User: The target is a GRAM domain-containing protein from Sphingopyxis, possibly just one domain of it. How does this 77-residue minibinder sit on it?

Target: MAHDLRPGEQAIDNWTLFYHPPGGGKYNGKLTVTNQRLLYDAKLEASLIGVLTNHVVAGQLAIEKDTITDIEVQRKLFSKKATVTLTDGSRHIFDYGALNIDKCVAAMEAR

Starting design: DEFDFLKNMSPKEFRKFRTEFAAYLRDNKDNLEMLVEALKSIKAAFKSYGQGKKFAEFIKFLKGQGSEAVQIFLAQQ

The predicted pose of the binder on its target:
């Protein structure tokens, strides 16, 4: 399920990857990175709503780039992870497996 | 490139990598799209290095493991 973009908001790119929300769990889905937001659509929509707090809209994760305080990248051979920390201290982990996550991280950092 | 290390693997390193990748396929079978993309990236890396025979050996080994991701990858070729 695709997110509706705002006026002036443009998608940069998207990636199919694992998402680990704060509080636990693991989801499969698509991350779309825009000039303003990180938008995640889980293939199992109902379970995503039950785990997230202030970041879920209509069964989808939406993170404002302006709330990101840190992006930490860990590169193991079969686990390329970006951990996105927000102003509320929540940590959101995106895991692209064996694939190169660098373009995704660059998109997260782009304005 | 994430798979640049494939260019200069010794035979021992290659055997270790294919065994570890087979485990990766098994452990992550719930995200077939990601796994198929990894196989495509590995194929592209071996092709760019002129190592098509190594990719053929790699995929033959993985095919023997019964992975659904490998079957989907092969059907798309």
């Amino acid at each position: 399920m695709a997110h509706d973009l705002r006026p002036g908001e443009q998608a940069i790119d998207n990636w199919t990857l694992f998402y680990h929300p704060p509080g636990g769990g693991k989801y499969n889905g698509k991350l779309t990175v825009t000039n303003q937001r990180l938008l995640y659509d889980a293939k199992l929509e109902a379970s995503l709503i039950g785990v997230l707090t202030n970041h879920v809209v209509a069964g989808q994760l939406a993170i404002e780039k302006d709330t990101i305080t840190d992006i930490e990248v860990q590169r193991k051979l079969f686990s390329k992870k970006a951990t996105v920390t927000l102003t509320d201290g929540s940590r959101h982990i995106f895991d692209y497996g064996a694939l190169n996550i660098d373009k995704c991280v660059a998109a997260m950092e782009a304005r | 490139d994430e798979f640049d290390f494939l260019k200069n693997m010794s035979p021992k390193e290659f055997r270790k990598f294919r065994t570890e990748f087979a485990a990766y396929l098994r452990d992550n079978k719930d995200n077939l799209e990601m796994l198929v993309e990894a196989l495509k990236s590995i194929k592209a890396a071996f092709k760019s290095y002129g190592q098509g025979k190594k990719f053929a050996e790699f995929i033959k080994f993985l095919k023997g493991q019964g992975s659904e991701a490998v079957q989907i990858f092969l059907a798309q070729q």

Reply: All structures and binding effects here come from evaluating computer models, not from measurement. The binder's first helix sets F17, E20, F21 and Y24 against target F78, while its second lays M34, E37 and A38 across target F18, Y96, G97 and L99. The connecting loop meets target F18 and N28, and the N-terminal loop reaches target L77 and K80.

User: The first trial is E2Y+E37D. Binder E2 makes a salt bridge to target K80 and a hydrogen bond to N100, and binder E37 rests on target L99. What happens?

Reply: Predicted affinity is lower, and the variant has no reliable placement. Tyrosine cannot keep the salt bridge and aspartate has less reach, so either could be responsible. The starting design remains the parent, the best so far, on which each trial builds.

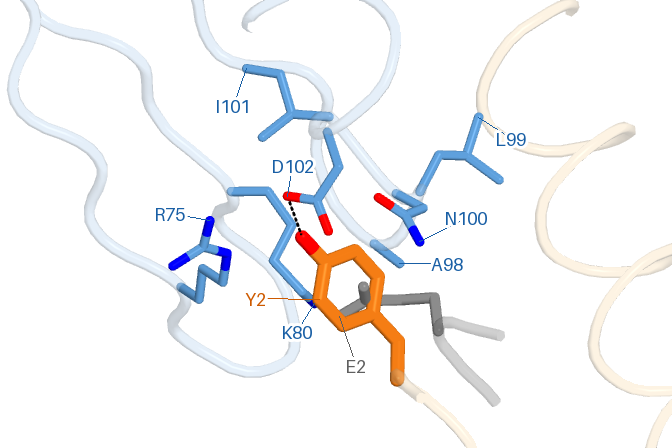
E2Y near target K80 and N100, with the old side chain gray, the new one orange and target residues blue. Throughout, dashed lines are the polar contacts of just the one model drawn; the text goes by what most predictions agree on, which may be fewer bonds.

User: What about F21D+Y24L? Both original rings touch target F78, and binder Y24 also contacts target G97 and A98, hydrogen-bonding to the A98 backbone.

Reply: Computed binding goes down sharply, leaving no trustworthy pose. Removing two rings and putting a charge beside a hydrophobic patch probably undermines the packing.

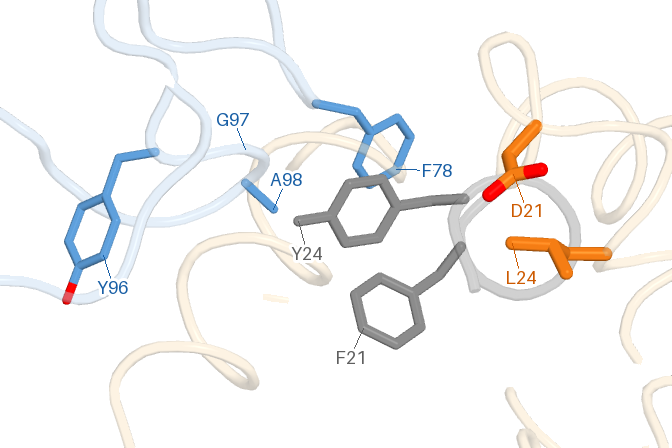
F21D+Y24L laid onto the parent's pose, by target F78, G97 and A98.

User: In E20L+N31R, the glutamate being replaced touches target F78, and the asparagine touches target F18 and N28.

Reply: The modelled interaction gets much weaker, and the binder's position becomes uncertain. Arginine may fit poorly where the compact asparagine sat, though the leucine could contribute too.

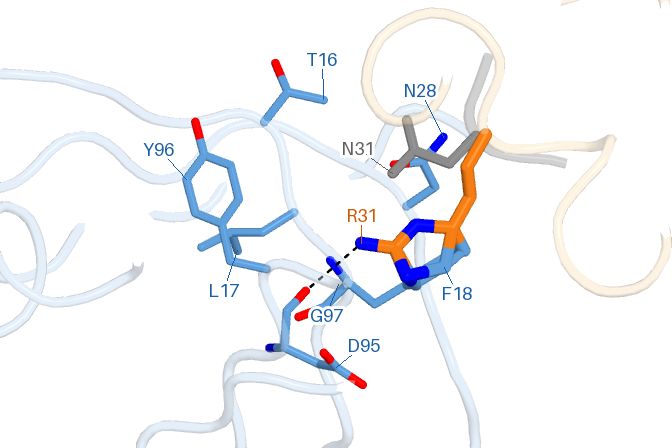
N31R near target T16, F18 and N28.

User: N31G+A38F changes that same asparagine, along with the alanine resting on target L99.

Reply: Predicted affinity is lower, with no dependable arrangement to inspect. Glycine gives up side-chain contact, while phenylalanine may crowd target L99.

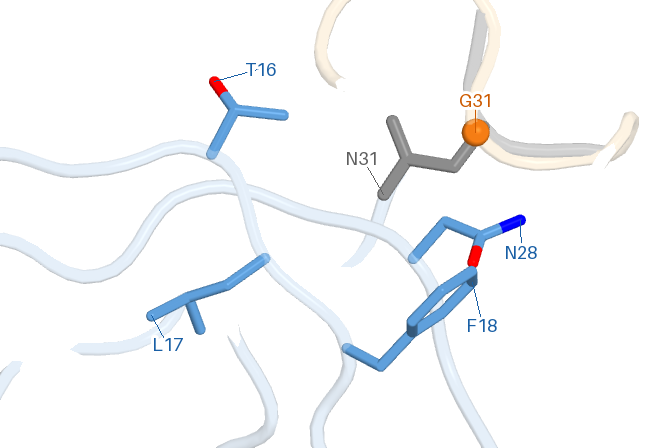
N31G laid onto the parent's pose, beside target F18 and N28.

User: And Y24L alone, at the tyrosine spanning target F78, G97 and A98?

Reply: Computed binding falls steeply, and no convincing pose emerges. This time the loss belongs to one substitution. Leucine is hydrophobic, but it lacks the flat ring and hydroxyl that this spot appears to need.

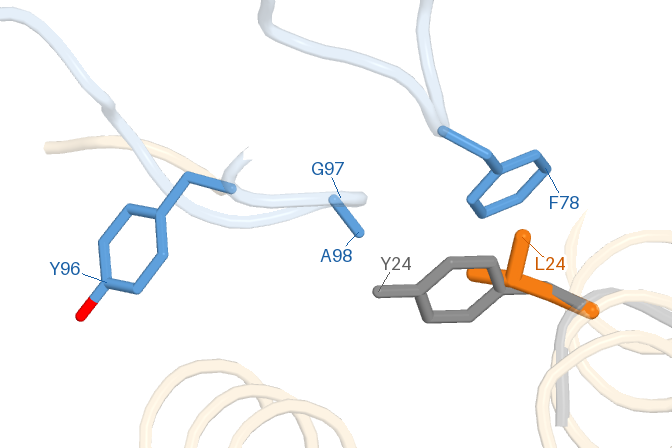
Y24L laid onto the parent's pose, facing target F78, G97 and A98.

User: How does F21Y+N31R+E37R fare? The original residues meet target F78, the F18 and N28 pair, and L99, respectively.

Reply: The modelled interaction is far weaker, and its geometry is unresolved. Both variants carrying N31R lose heavily, which casts suspicion on that arginine without isolating it.

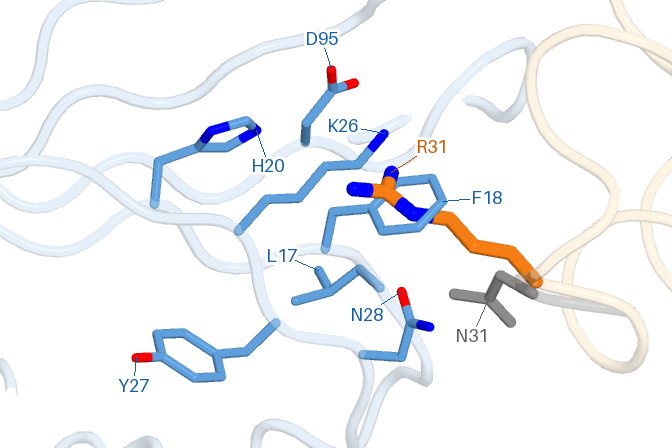
N31R laid onto the parent's pose, near target F18, K26 and N28.

User: Next is E20I+D30S. Binder E20 leans on target F78, and the backbone of binder D30 hydrogen-bonds to target N28.

Reply: Computed binding goes down, and the complex cannot be placed with confidence. Serine could keep a backbone bond, so the cause may be the lost acidic groups or the branched isoleucine, which suits helices less well.

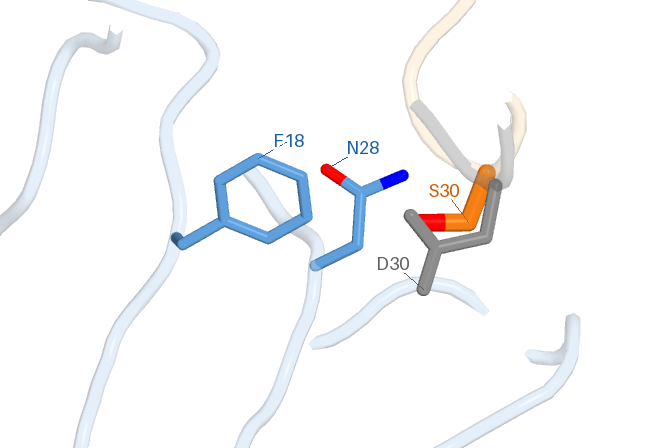
D30S beside target F18 and N28.

User: What does D30K do alone, given that the aspartate holds target N28 through its backbone?

Reply: Predicted affinity is lower, again without a settled pose. The side chain evidently matters too. A positive charge may be unwelcome near target K26, or aspartate may help shape the binder's loop.

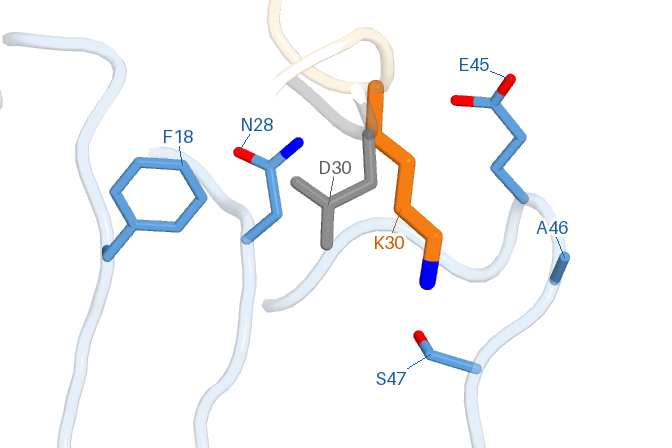
D30K with target F18, N28 and E45.

User: Y24F+E33G alters the tyrosine bonded to target A98, and a glutamate that hydrogen-bonds to target T16 and pairs with K43.

Reply: The modelled interaction gets weaker, with no clear binding position. Both substitutions remove polar groups, and glycine may also loosen the second helix.

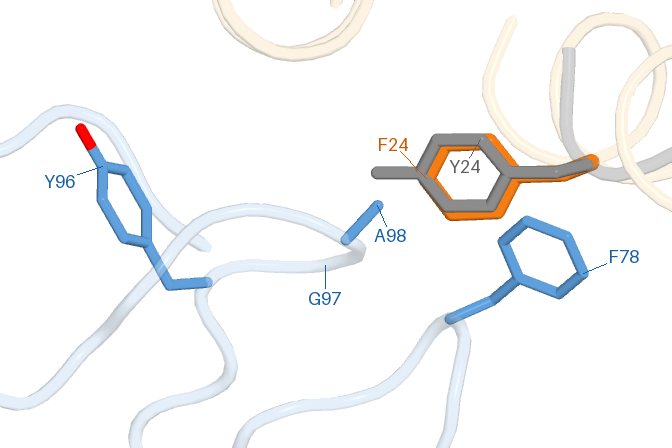
Y24F next to target F78, G97 and A98.

User: Consider F21L+Y24R+M34N. The two rings sit on target F78, and the methionine covers target F18, Y96 and G97.

Reply: Predicted affinity is much lower, and no credible pose forms. Stripping so much nonpolar surface from both helices is the likely cause, though the three effects cannot be separated.

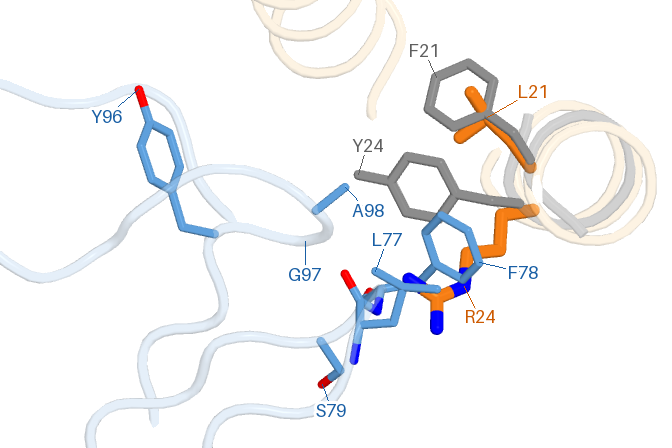
F21L+Y24R laid onto the parent's pose, near target L77, F78 and A98.

User: What about F3W+D30E? Binder F3 only grazes target A98, and D30 has its backbone bond to target N28.

Reply: Computed binding goes up, making this the parent. Binder W3 now rests against target A98. E30 keeps the backbone bond, touches target F18 and forms a salt bridge with K26. Both larger side chains seem to close gaps, and either could supply the gain.

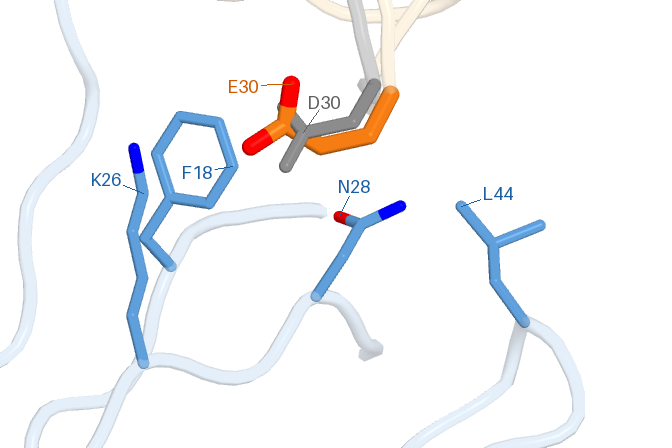
D30E among target F18, K26 and N28.

User: Then comes A38S, at the alanine against target L99.

Reply: Predicted affinity is higher, so the serine is carried forward. It only brushes target A98 and L99, while binder W3 gains contact with target L77. A small repositioning may help, but the serine's own contacts do not explain the result.

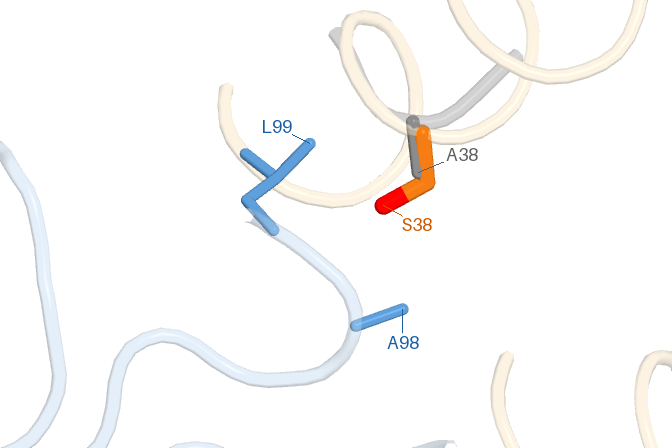
A38S beside target A98 and L99.

User: In E30T+E37G, the first glutamate touches target F18 and bonds to N28, and the second lies on target L99.

Reply: The modelled interaction gets weaker, and the parent stays. Binder T30 keeps the backbone bond but loses target F18, and G37 hardly reaches target L99. Side-chain length probably helps at one or both positions.

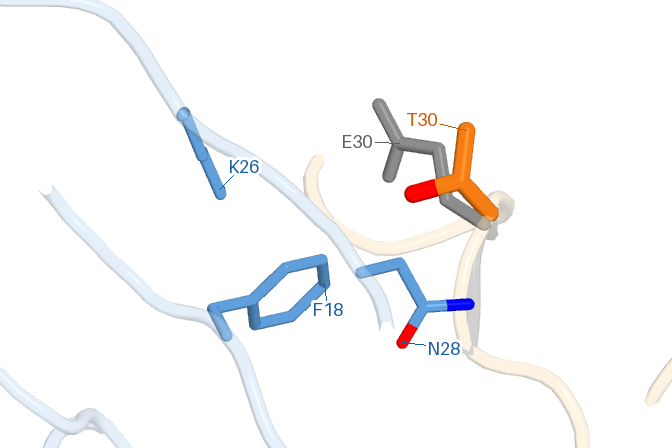
E30T near target F18, K26 and N28.

User: And E2N+E37K? In this parent, binder E2 merely skims target L77 and N100, while E37 still sits on target L99.

Reply: Computed binding goes up, and both substitutions are kept. Binder N2 makes no lasting contact, K37 stays on target L99, and E30 loses target F18. Lysine's long hydrocarbon stem suits a leucine neighbor, but these contacts leave the gain unexplained.

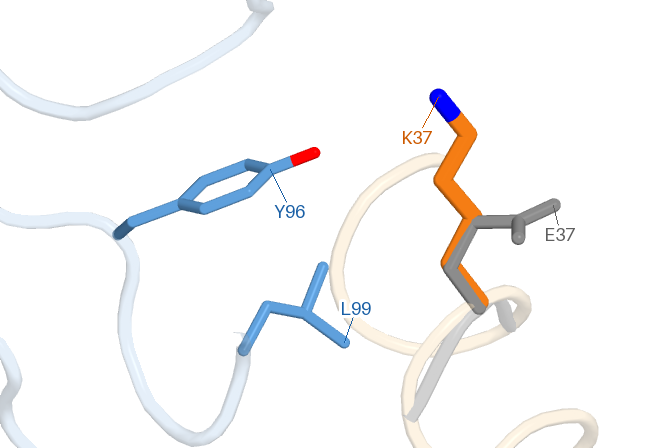
E37K by target Y96 and L99.

User: F17L+F21R replaces two rings on target F78, the first of which also touches target L77.

Reply: Predicted affinity is far lower, and the pose is no longer well defined. A charged arginine in this hydrophobic cluster is a plausible cause, although the leucine is not tested separately.

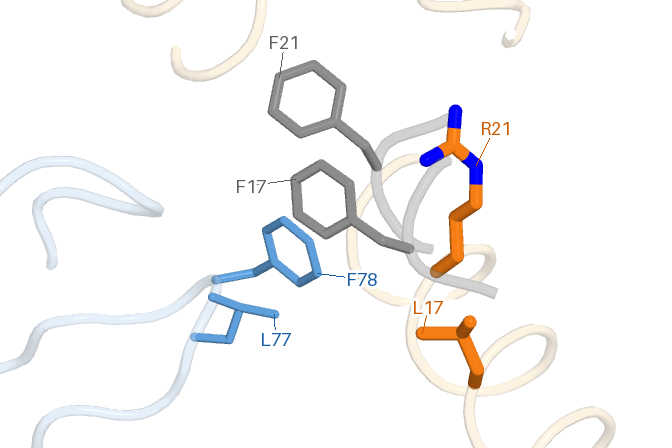
F17L+F21R laid onto the parent's pose, facing target L77 and F78.

User: What does Y24F do by itself? The tyrosine still contacts target F78 and G97 and bonds to the A98 backbone.

Reply: The modelled interaction gets much weaker. The ring keeps all three neighbors, but the hydrogen bond disappears and the binder shifts. Binder E20 loses target F78, and binder N31 loses a hydrogen bond to target N28. The hydroxyl appears to hold the interface in register, consistent with the cost of leucine here.

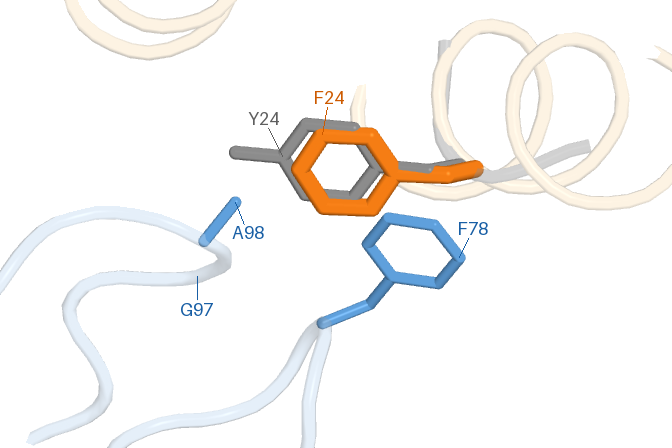
Y24F against target F78, G97 and A98.

User: How about N2E+W3Y+F17L? Binder N2 has no stable partner, W3 touches target L77 and A98, and F17 touches target L77 and F78.

Reply: Computed binding goes up, giving a new parent. The restored E2 touches target L77 and pairs with K80, while binder Y3 keeps only target L77 and binder L17 only F78. Binder D27 and N28 gain hydrogen bonds to target K26, and E30 regains target F18. The added polar contacts may explain the gain. Leucine is tolerated here, which points toward F21R in the earlier loss.

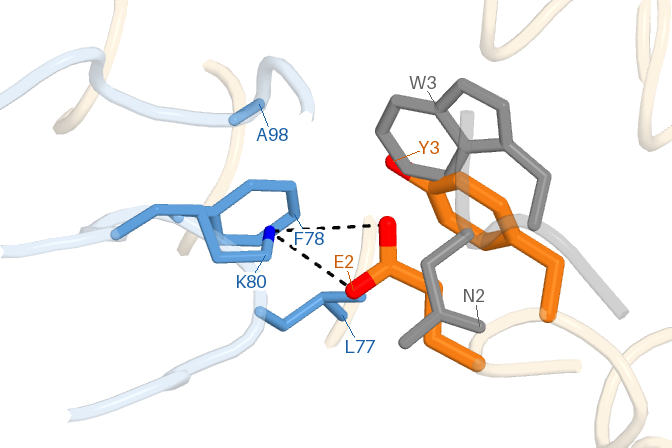
N2E+W3Y near target L77, K80 and A98.

User: In E20G+E30D+E33D, the three glutamates meet target F78, the F18 and N28 pair, and T16, respectively.

Reply: Predicted affinity is lower, so none is kept. Binder G20 scarcely meets target F78, and binder L17 loses it too. D30 holds target N28 but not F18, and D33 loses the bond to target T16. The shorter residues probably cannot span these gaps.

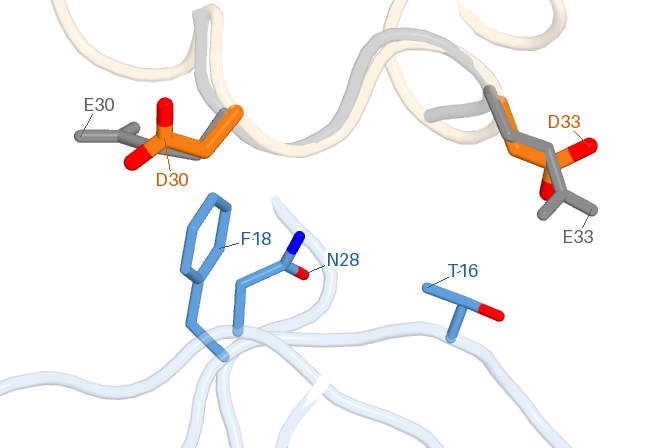
E30D+E33D with target T16, F18 and N28.

User: Which design comes out best overall?

Reply: The one produced by N2E+W3Y+F17L. It differs from the start by F3Y+F17L+D30E+E37K+A38S, with much higher predicted affinity and a confidently modelled interface.

Final design: DEYDFLKNMSPKEFRKLRTEFAAYLRDNKENLEMLVKSLKSIKAAFKSYGQGKKFAEFIKFLKGQGSEAVQIFLAQQ

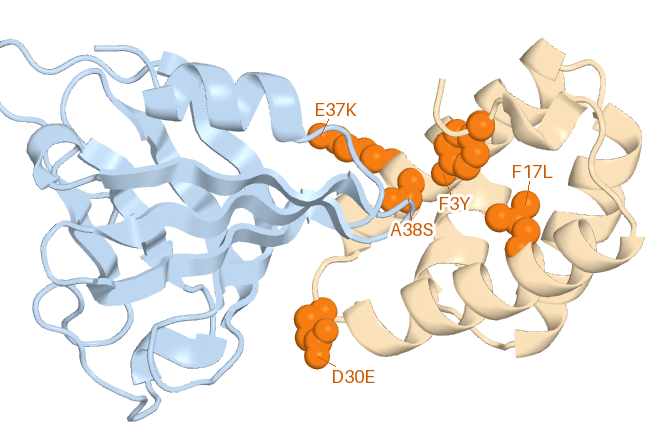
The final complex, with the target pale blue, the binder pale orange and side chains that differ from the start as orange spheres.

User: So what does this target want from a binder?

Reply: The predictions most clearly favor tyrosine at binder position 24, with its ring on target F78, G97 and A98 and a hydrogen bond to the A98 backbone. Around it they favor nonpolar cover: binder Y3 and F5 on target L77, leucine at 17 and F21 on target F78, and M34 across target F18, Y96, G97 and L99.

At the edges, the favored designs have glutamates at 2, 20, 30 and 33, reaching target K80, F78, F18 and T16, respectively. A compact asparagine at 31 fits beside target F18 and N28. Near target L99, they favor a long side chain such as lysine at 37 and a small serine at 38.

The predictions argue against leucine or phenylalanine at 24 and lysine at 30. Charge at 21, arginine at 31, bulk at 38 and shortened side chains at 20, 33, 34 or 37 also look unfavorable, though that evidence comes only from combined substitutions.